The target is the heme ABC exporter ATP-binding protein CcmA, from the Terrabacteria group.

Target sequence: MHRLVLQGIGKRYGRLRALQGVEAQVESGEVLVVAGRNGSGKSTLLRIIAGLTRPSSGTVLLYENGRILPPEERRCRIGLVAVDVALYGELSAWENLAFLARVRGRPLSPMEAQQLLASVGLAGREDDLVSTYSSGMRQRLKYACALLHQPPVLLLDEPSANLDAAGAQMVERILAQQRERGLVVLATNDPREVAWGDRVIRLGEESL

Starting nanobody, numbered sequentially along the chain: EVQLVESGGGLVQAGGSLRLSCVASGITISGRTMAWYRQPPGNERDWVATIGRVATFYADSVKGRFTVSRDNAKNTLYLQMNSLEPEDTATYYCWDKKKNIWGQGTLVTVSS

The predicted pose of the binder on its target:
Amino acid sequence: MHRLVLQGIGKRYGRLRALQGVEAQVESGEVLVVAGRNGSGKSTLLRIIAGLTRPSSGTVLLYENGRILPPEERRCRIGLVAVDVALYGELSAWENLAFLARVRGRPLSPMEAQQLLASVGLAGREDDLVSTYSSGMRQRLKYACALLHQPPVLLLDEPSANLDAAGAQMVERILAQQRERGLVVLATNDPREVAWGDRVIRLGEESL
Amino acid sequence: EVQLVESGGGLVQAGGSLRLSCVASGITISGRTMAWYRQPPGNERDWVATIGRVATFYADSVKGRFTVSRDNAKNTLYLQMNSLEPEDTATYYCWDKKKNIWGQGTLVTVSS
């Protein structure tokens, strides 16, 4: 059972306040939507939760069965899908997965990799170099990479970016499956995706 | 017709080495994802090693002892097995991922 708590998260880049005083929590079975316009700090917040960027103020806490996880253990619990997540263009899709699995210390059989790639709509394309993938195919591979270790915390930045209607249906299936395994933090400005949230926070709006 | 035919199995003492071969016909193995699996007596088929387009990958139980390779001119996949242990006793199968085709297997027995 997992609970993610954001306590007063702030982030500054020089004089730019990317985030100010963000408060939220989300538990296993729930989806937290981070809504706002492009440039409102949505991606920055997800990167802070993922441990890829240090906050300027505030704290990210991840509870596992009531215990606060230290930062190194938090990284093992998180999968991230974002447009700027790097893939190895000189490797095939399944080689990208197999390499990440080795780095995580849990080698992946080719049948497991094939099943995961099929689940994200890349059946038949597993052996193509990622440098030849369209933006939509790269987005699908990022979902496979993020789910590889079955993370209890899934972070989705613009979940339907570069995806067609079939890809959007894939995202909905992944969300449903993730509710059974853990929690989701989802950044979007699409009202249909905002409606998926059990909890919603909005960034970039003035408090009056 | 696509066929994969394994050979090179046999009886070997613990600490010994064997090289398995898998000759393919009906496909060209260059650039394909292919793997070795093994089935210990009375057990399920376990993944051993994979050769991909660019890189190779190994199960933890064989890493550092086994090497998968291919010779494209001979259309043959190899598994070099070193420092063999009794736990390596199994029927070894060659597998082509794209066609989902298996060979008939070759038996390796490692005696203590």

The structures and binding changes described here were computed, and none was observed in an experiment.

The first design carried T50L in the binder's CDR2, where threonine rested against target W94 and P110. It was predicted to underperform the starting nanobody by a wide margin. No reliable bound arrangement emerged, which suggested that the space beside these rings was too tight for leucine.

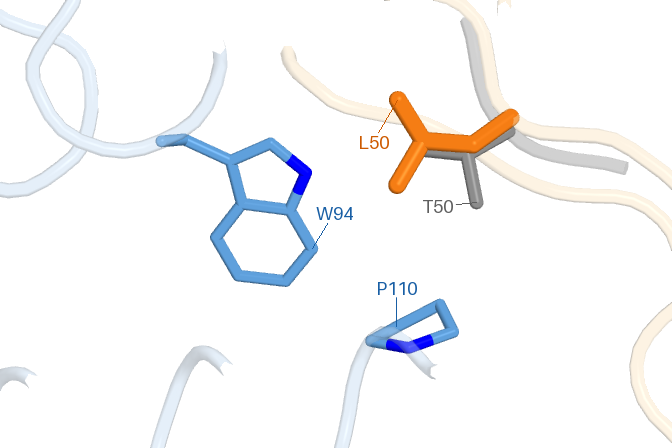
T50L beside target W94 and P110, with the old side chain in gray, the new one in orange and target residues in blue. Here and below, any dashes link polar atoms that lie close in one sampled model; a bond that most other predictions lack is treated as absent in the text.

A55N changed a CDR2 alanine that made a backbone hydrogen bond with target E95. For this mutation, predicted binding was far lower. The complex could not be modelled with confidence; asparagine's polar amide or its backbone preferences may have unsettled the loop.

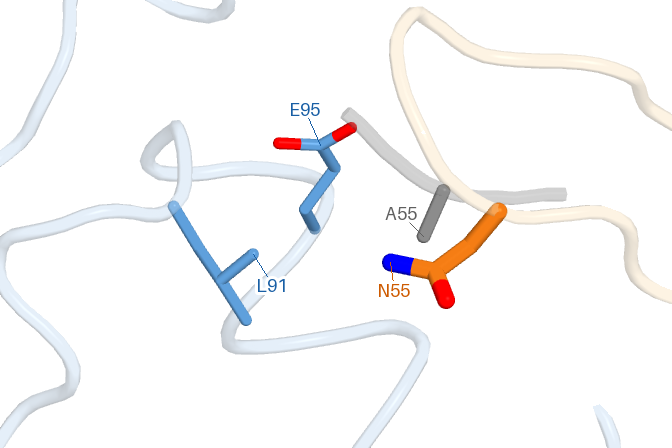
A55N with target L91 and E95.

In CDR3, K97H replaced a lysine that lay against target Q114 and formed salt bridges with E126 and D127. Given this change, the variant was expected to roughly equal the working design, still the starting nanobody. Histidine touched target Q114 and E126 and made a backbone hydrogen bond with Q114, while binder T33 gained one with target D127. These gains may have offset the lost salt bridges, but the mutation was not kept.

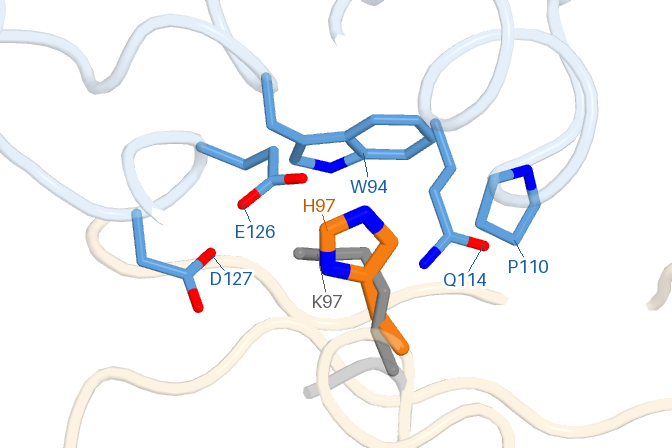
K97H with target Q114, E126 and D127.

V54Q altered a CDR2 valine that touched target L91 and E95 and shared a backbone hydrogen bond with E95. Computed affinity held, and valine stayed. Glutamine reproduced the same contacts, apparently adding nothing with its amide.

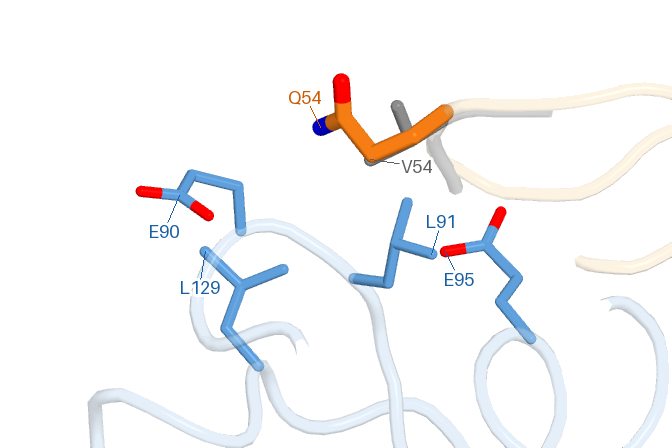
V54Q with target L91 and E95.

T50I returned to the binder threonine beside target W94 and P110. In the prediction, this design fell far below the working design. It too lacked a dependable pose. Isoleucine preserves threonine's branching near the backbone, so the likelier problem, shared with leucine, was extra bulk or the missing hydroxyl.

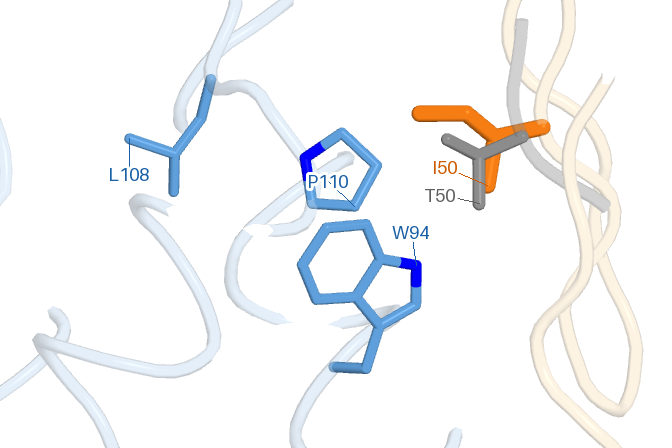
T50I with target W94 and P110.

G52R placed arginine at a CDR2 glycine that only grazed target W94 and E95. Modelled binding to the target was much weaker. No convincing complex was found, perhaps because a long side chain had no room there, or because the loop needed glycine's flexibility.

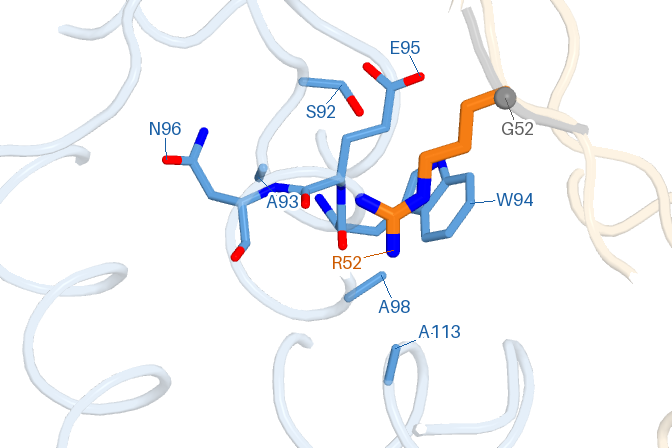
G52R laid onto the earlier design's pose, with target W94, E95 and their neighbours.

F57I exchanged the CDR2 phenylalanine that lay across target W94, E95, A98 and F99. This variant was expected to fall well short of the working design. Its placement on the target was uncertain, leaving no contacts to explain the drop, though hydrophobic character alone was evidently insufficient.

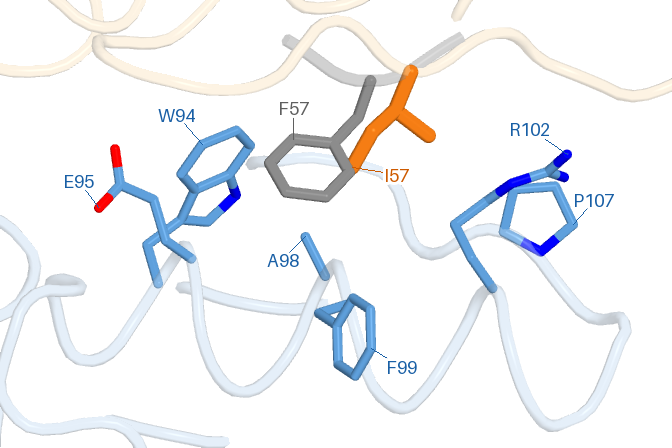
F57I with target W94, E95, A98 and F99.

F57S put a small polar residue in place of the same ring. As a result, predicted affinity decreased. Serine merely brushed target L108, and so seemed to surrender the ring's packing without supplying anything in return.

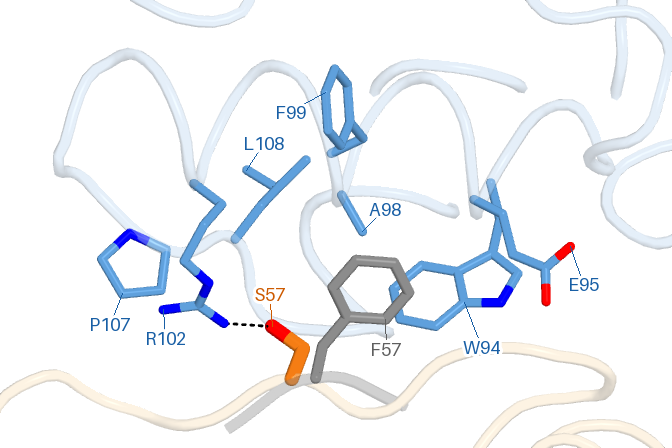
F57S with target W94, F99 and L108.

F57D substituted an acid for that phenylalanine and its contacts with target W94, E95, A98 and F99. It was predicted to outperform the working design and took its place. Aspartate formed a salt bridge with target R102 and touched P107. Binder R53 exchanged its backbone hydrogen bond with target E95 for a salt bridge and bonded to the E90 backbone, while binder T33 and T50 each lost a contact. Pairing with R102, which neither isoleucine nor serine could offer, probably more than repaid the loss of the ring.

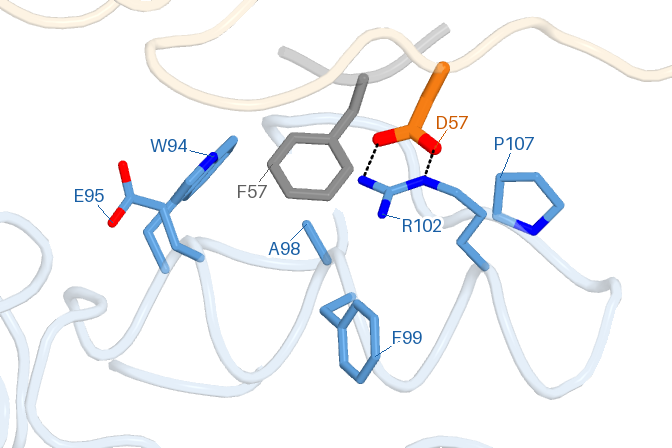
F57D with target W94, R102 and P107.

On this new background, V54R replaced the binder valine resting on target L91 and E95. For this design, computed binding was far lower. The arginine made a salt bridge with target E90 and a backbone hydrogen bond with E95, but neighbouring binder R53 lost its links to both acids. The adjacent arginines may have competed for the same acidic patch.

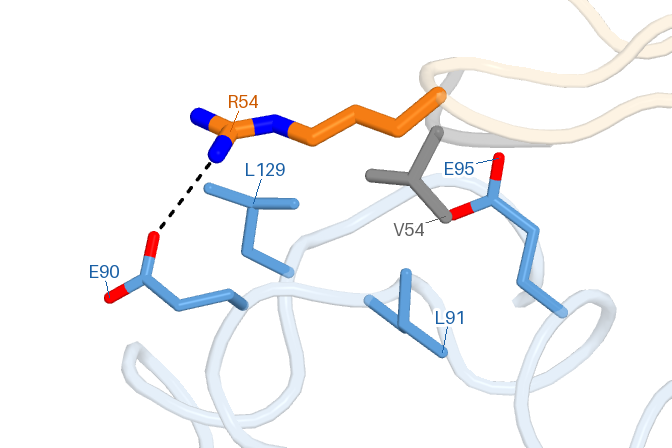
V54R with target E90, L91 and E95, the old binder laid onto the new pose.

A35P changed a CDR1 alanine in only faint contact with target P110. The variant was expected to bind less well than the working design. Proline did pack against P110, and binder Y37 gained a hydrogen bond to the target M111 backbone, but binder D57 left target P107. Proline lacks a backbone NH and restricts the chain, which may have cost more than the closer fit returned.

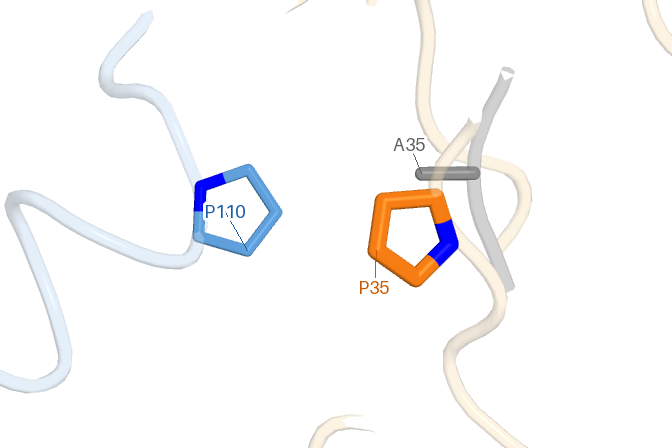
A35P with target P110.

A55I enlarged a CDR2 alanine that now just reached target R102. Predicted affinity stayed about level, and the mutation was not adopted. Isoleucine settled against target E95, A98 and F99, while contact with target P107 passed from binder D57 to D60. The position apparently had room for a nonpolar group but gained little from it.

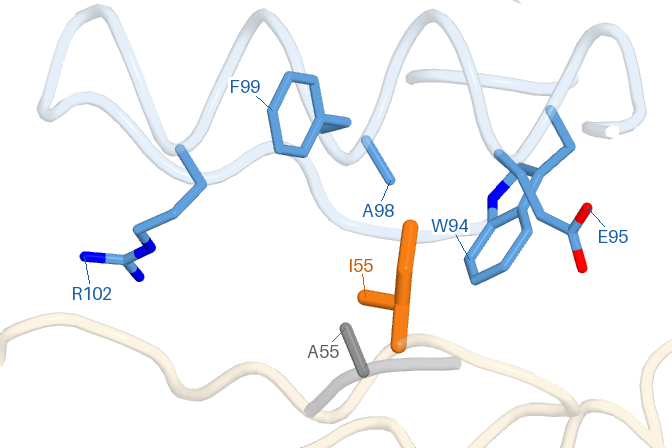
A55I with target E95, A98, F99 and R102.

R53N shortened the CDR2 arginine that held a salt bridge with target E95 and a hydrogen bond to the E90 backbone. The design was predicted to underperform the working design badly. No trustworthy pose was obtained; asparagine presumably had neither the reach nor the charge to engage those residues.

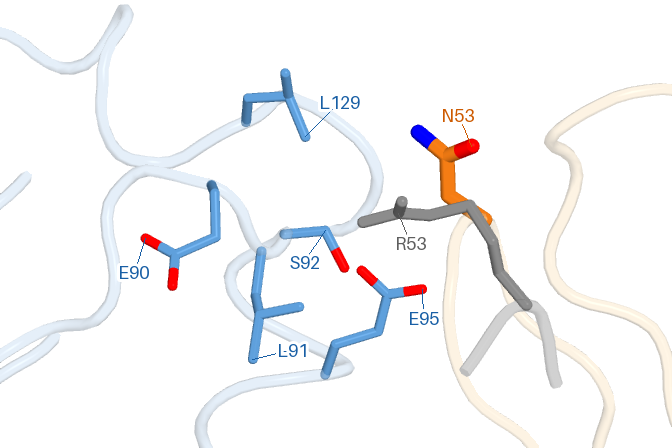
R53N with target E90 and E95.

R53M replaced the same arginine, the partner of target E90 and E95, with a long, neutral side chain. Here modelled binding was far lower as well. Methionine touched target L129 and made a backbone hydrogen bond with E95, and binder D57 lost contact with target P107. Together with R53N, this suggested that length alone could not stand in for arginine's charged, hydrogen-bonding tip.

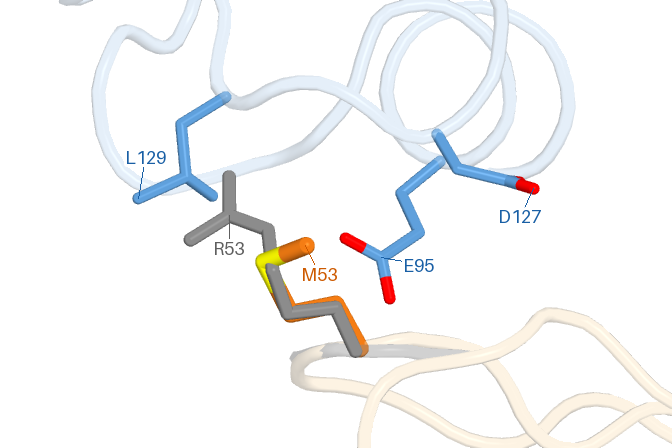
R53M with target E95, D127 and L129, the old binder laid onto the new pose.

K97L changed the CDR3 lysine, which at this stage touched target W94 and paired with D127. Given this mutation, the variant was expected to surpass the working design, and it was carried forward. Leucine lay against target P110, Q114 and E126, with a backbone hydrogen bond to Q114. Binder T33 hydrogen-bonded to target D127, and binder Y37 packed against target P110. Removing lysine may have let this side of the nanobody seat better, although similar contacts had brought histidine no gain before F57D. Binder R53 also lost its bond to target E90 and its salt bridge with E95, so those particular links appeared dispensable.

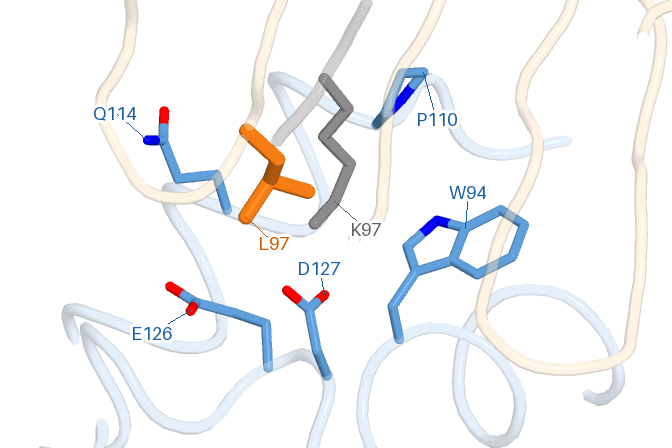
K97L with target P110, Q114, E126 and D127.

L97S then trimmed the binder leucine lying against target P110, Q114 and E126. As a result, computed affinity increased, and this became the working design. Serine retained the backbone hydrogen bond with Q114 and added a hydrogen bond to E126, while binder W47 lost contact with target P107. Leucine's greasy bulk was evidently unnecessary, and a small hydroxyl probably suited the exposed acid better.

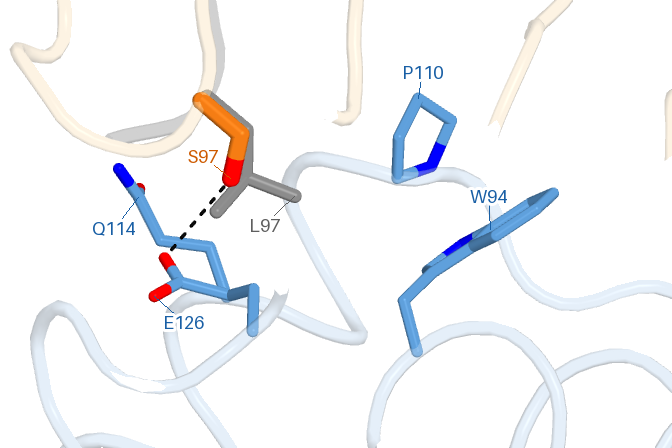
L97S with target Q114 and E126.

A55I was tried again now that the binder alanine touched target E95 and shared a backbone hydrogen bond with it. It was predicted to match the working design and was not retained. Isoleucine preserved those contacts and reached target L91, but the added packing again seemed to count for little.

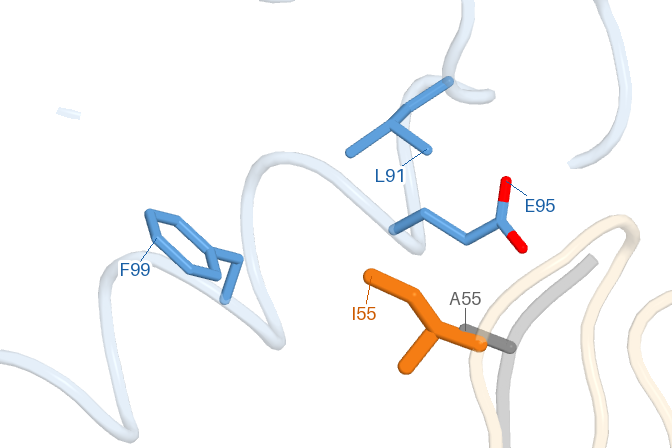
A55I with target L91, E95 and F99.

V54R was also revisited, with the binder valine now linked to target E95 by a backbone hydrogen bond. For this design, predicted binding was steady, so valine remained. Arginine kept that bond and added one to the target E90 backbone. Binder R53 no longer had its links to E90 and the E95 side chain to lose, which may explain why a previously costly mutation was tolerated.

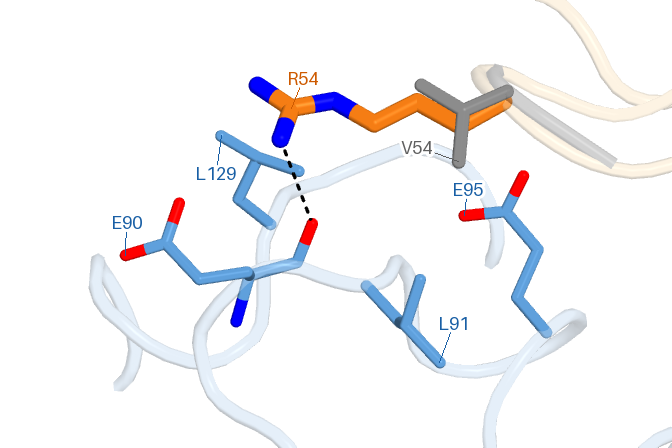
V54R with target E90, L91 and E95.

The best design overall carried F57D and K97S, the latter reached by way of leucine. It was predicted to bind far better than the starting nanobody, with a confidently modelled interface.

Final sequence: EVQLVESGGGLVQAGGSLRLSCVASGITISGRTMAWYRQPPGNERDWVATIGRVATDYADSVKGRFTVSRDNAKNTLYLQMNSLEPEDTATYYCWDSKKNIWGQGTLVTVSS

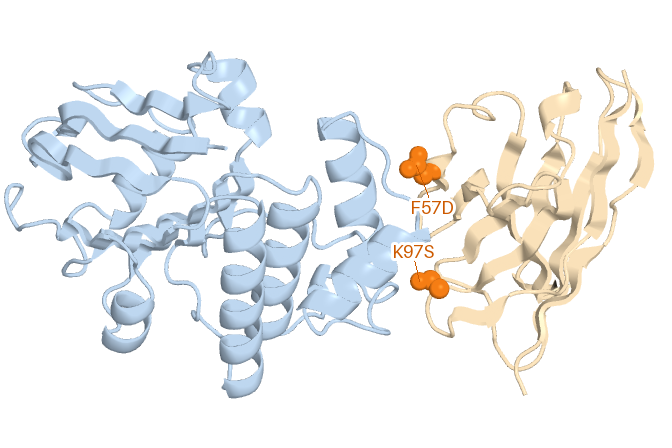
The final complex, with the target in pale blue, the binder in pale orange and the side chains that differ from the start as orange spheres.

For this target, the predictions favor a close-fitting nonpolar centre with well-placed polar groups around it. Target W94, P110 and M111 formed that centre, covered by binder T33, A35, Y37, W47, T50, W95 and W102. On one side, the models favor aspartate at binder position 57, joining binder D60 in pairing with target R102. On the other, they favor a small hydrogen-bonding residue at binder position 97, facing target Q114 and E126, with binder T33 bonding to target D127. Binder positions 53 to 55 held target E95 through backbone hydrogen bonds, and arginine was preferred at 53, where it finally lay against target L129 and bonded to the D127 backbone.

In the binder, the predictions argue against bulky aliphatic residues at 50, arginine in place of G52, proline at 35, asparagine at 55, asparagine or methionine at 53, and isoleucine or serine at 57. Larger side chains at 54 and 55 were at best neutral, and arginine at 54 was tolerated in only one of the backgrounds tried.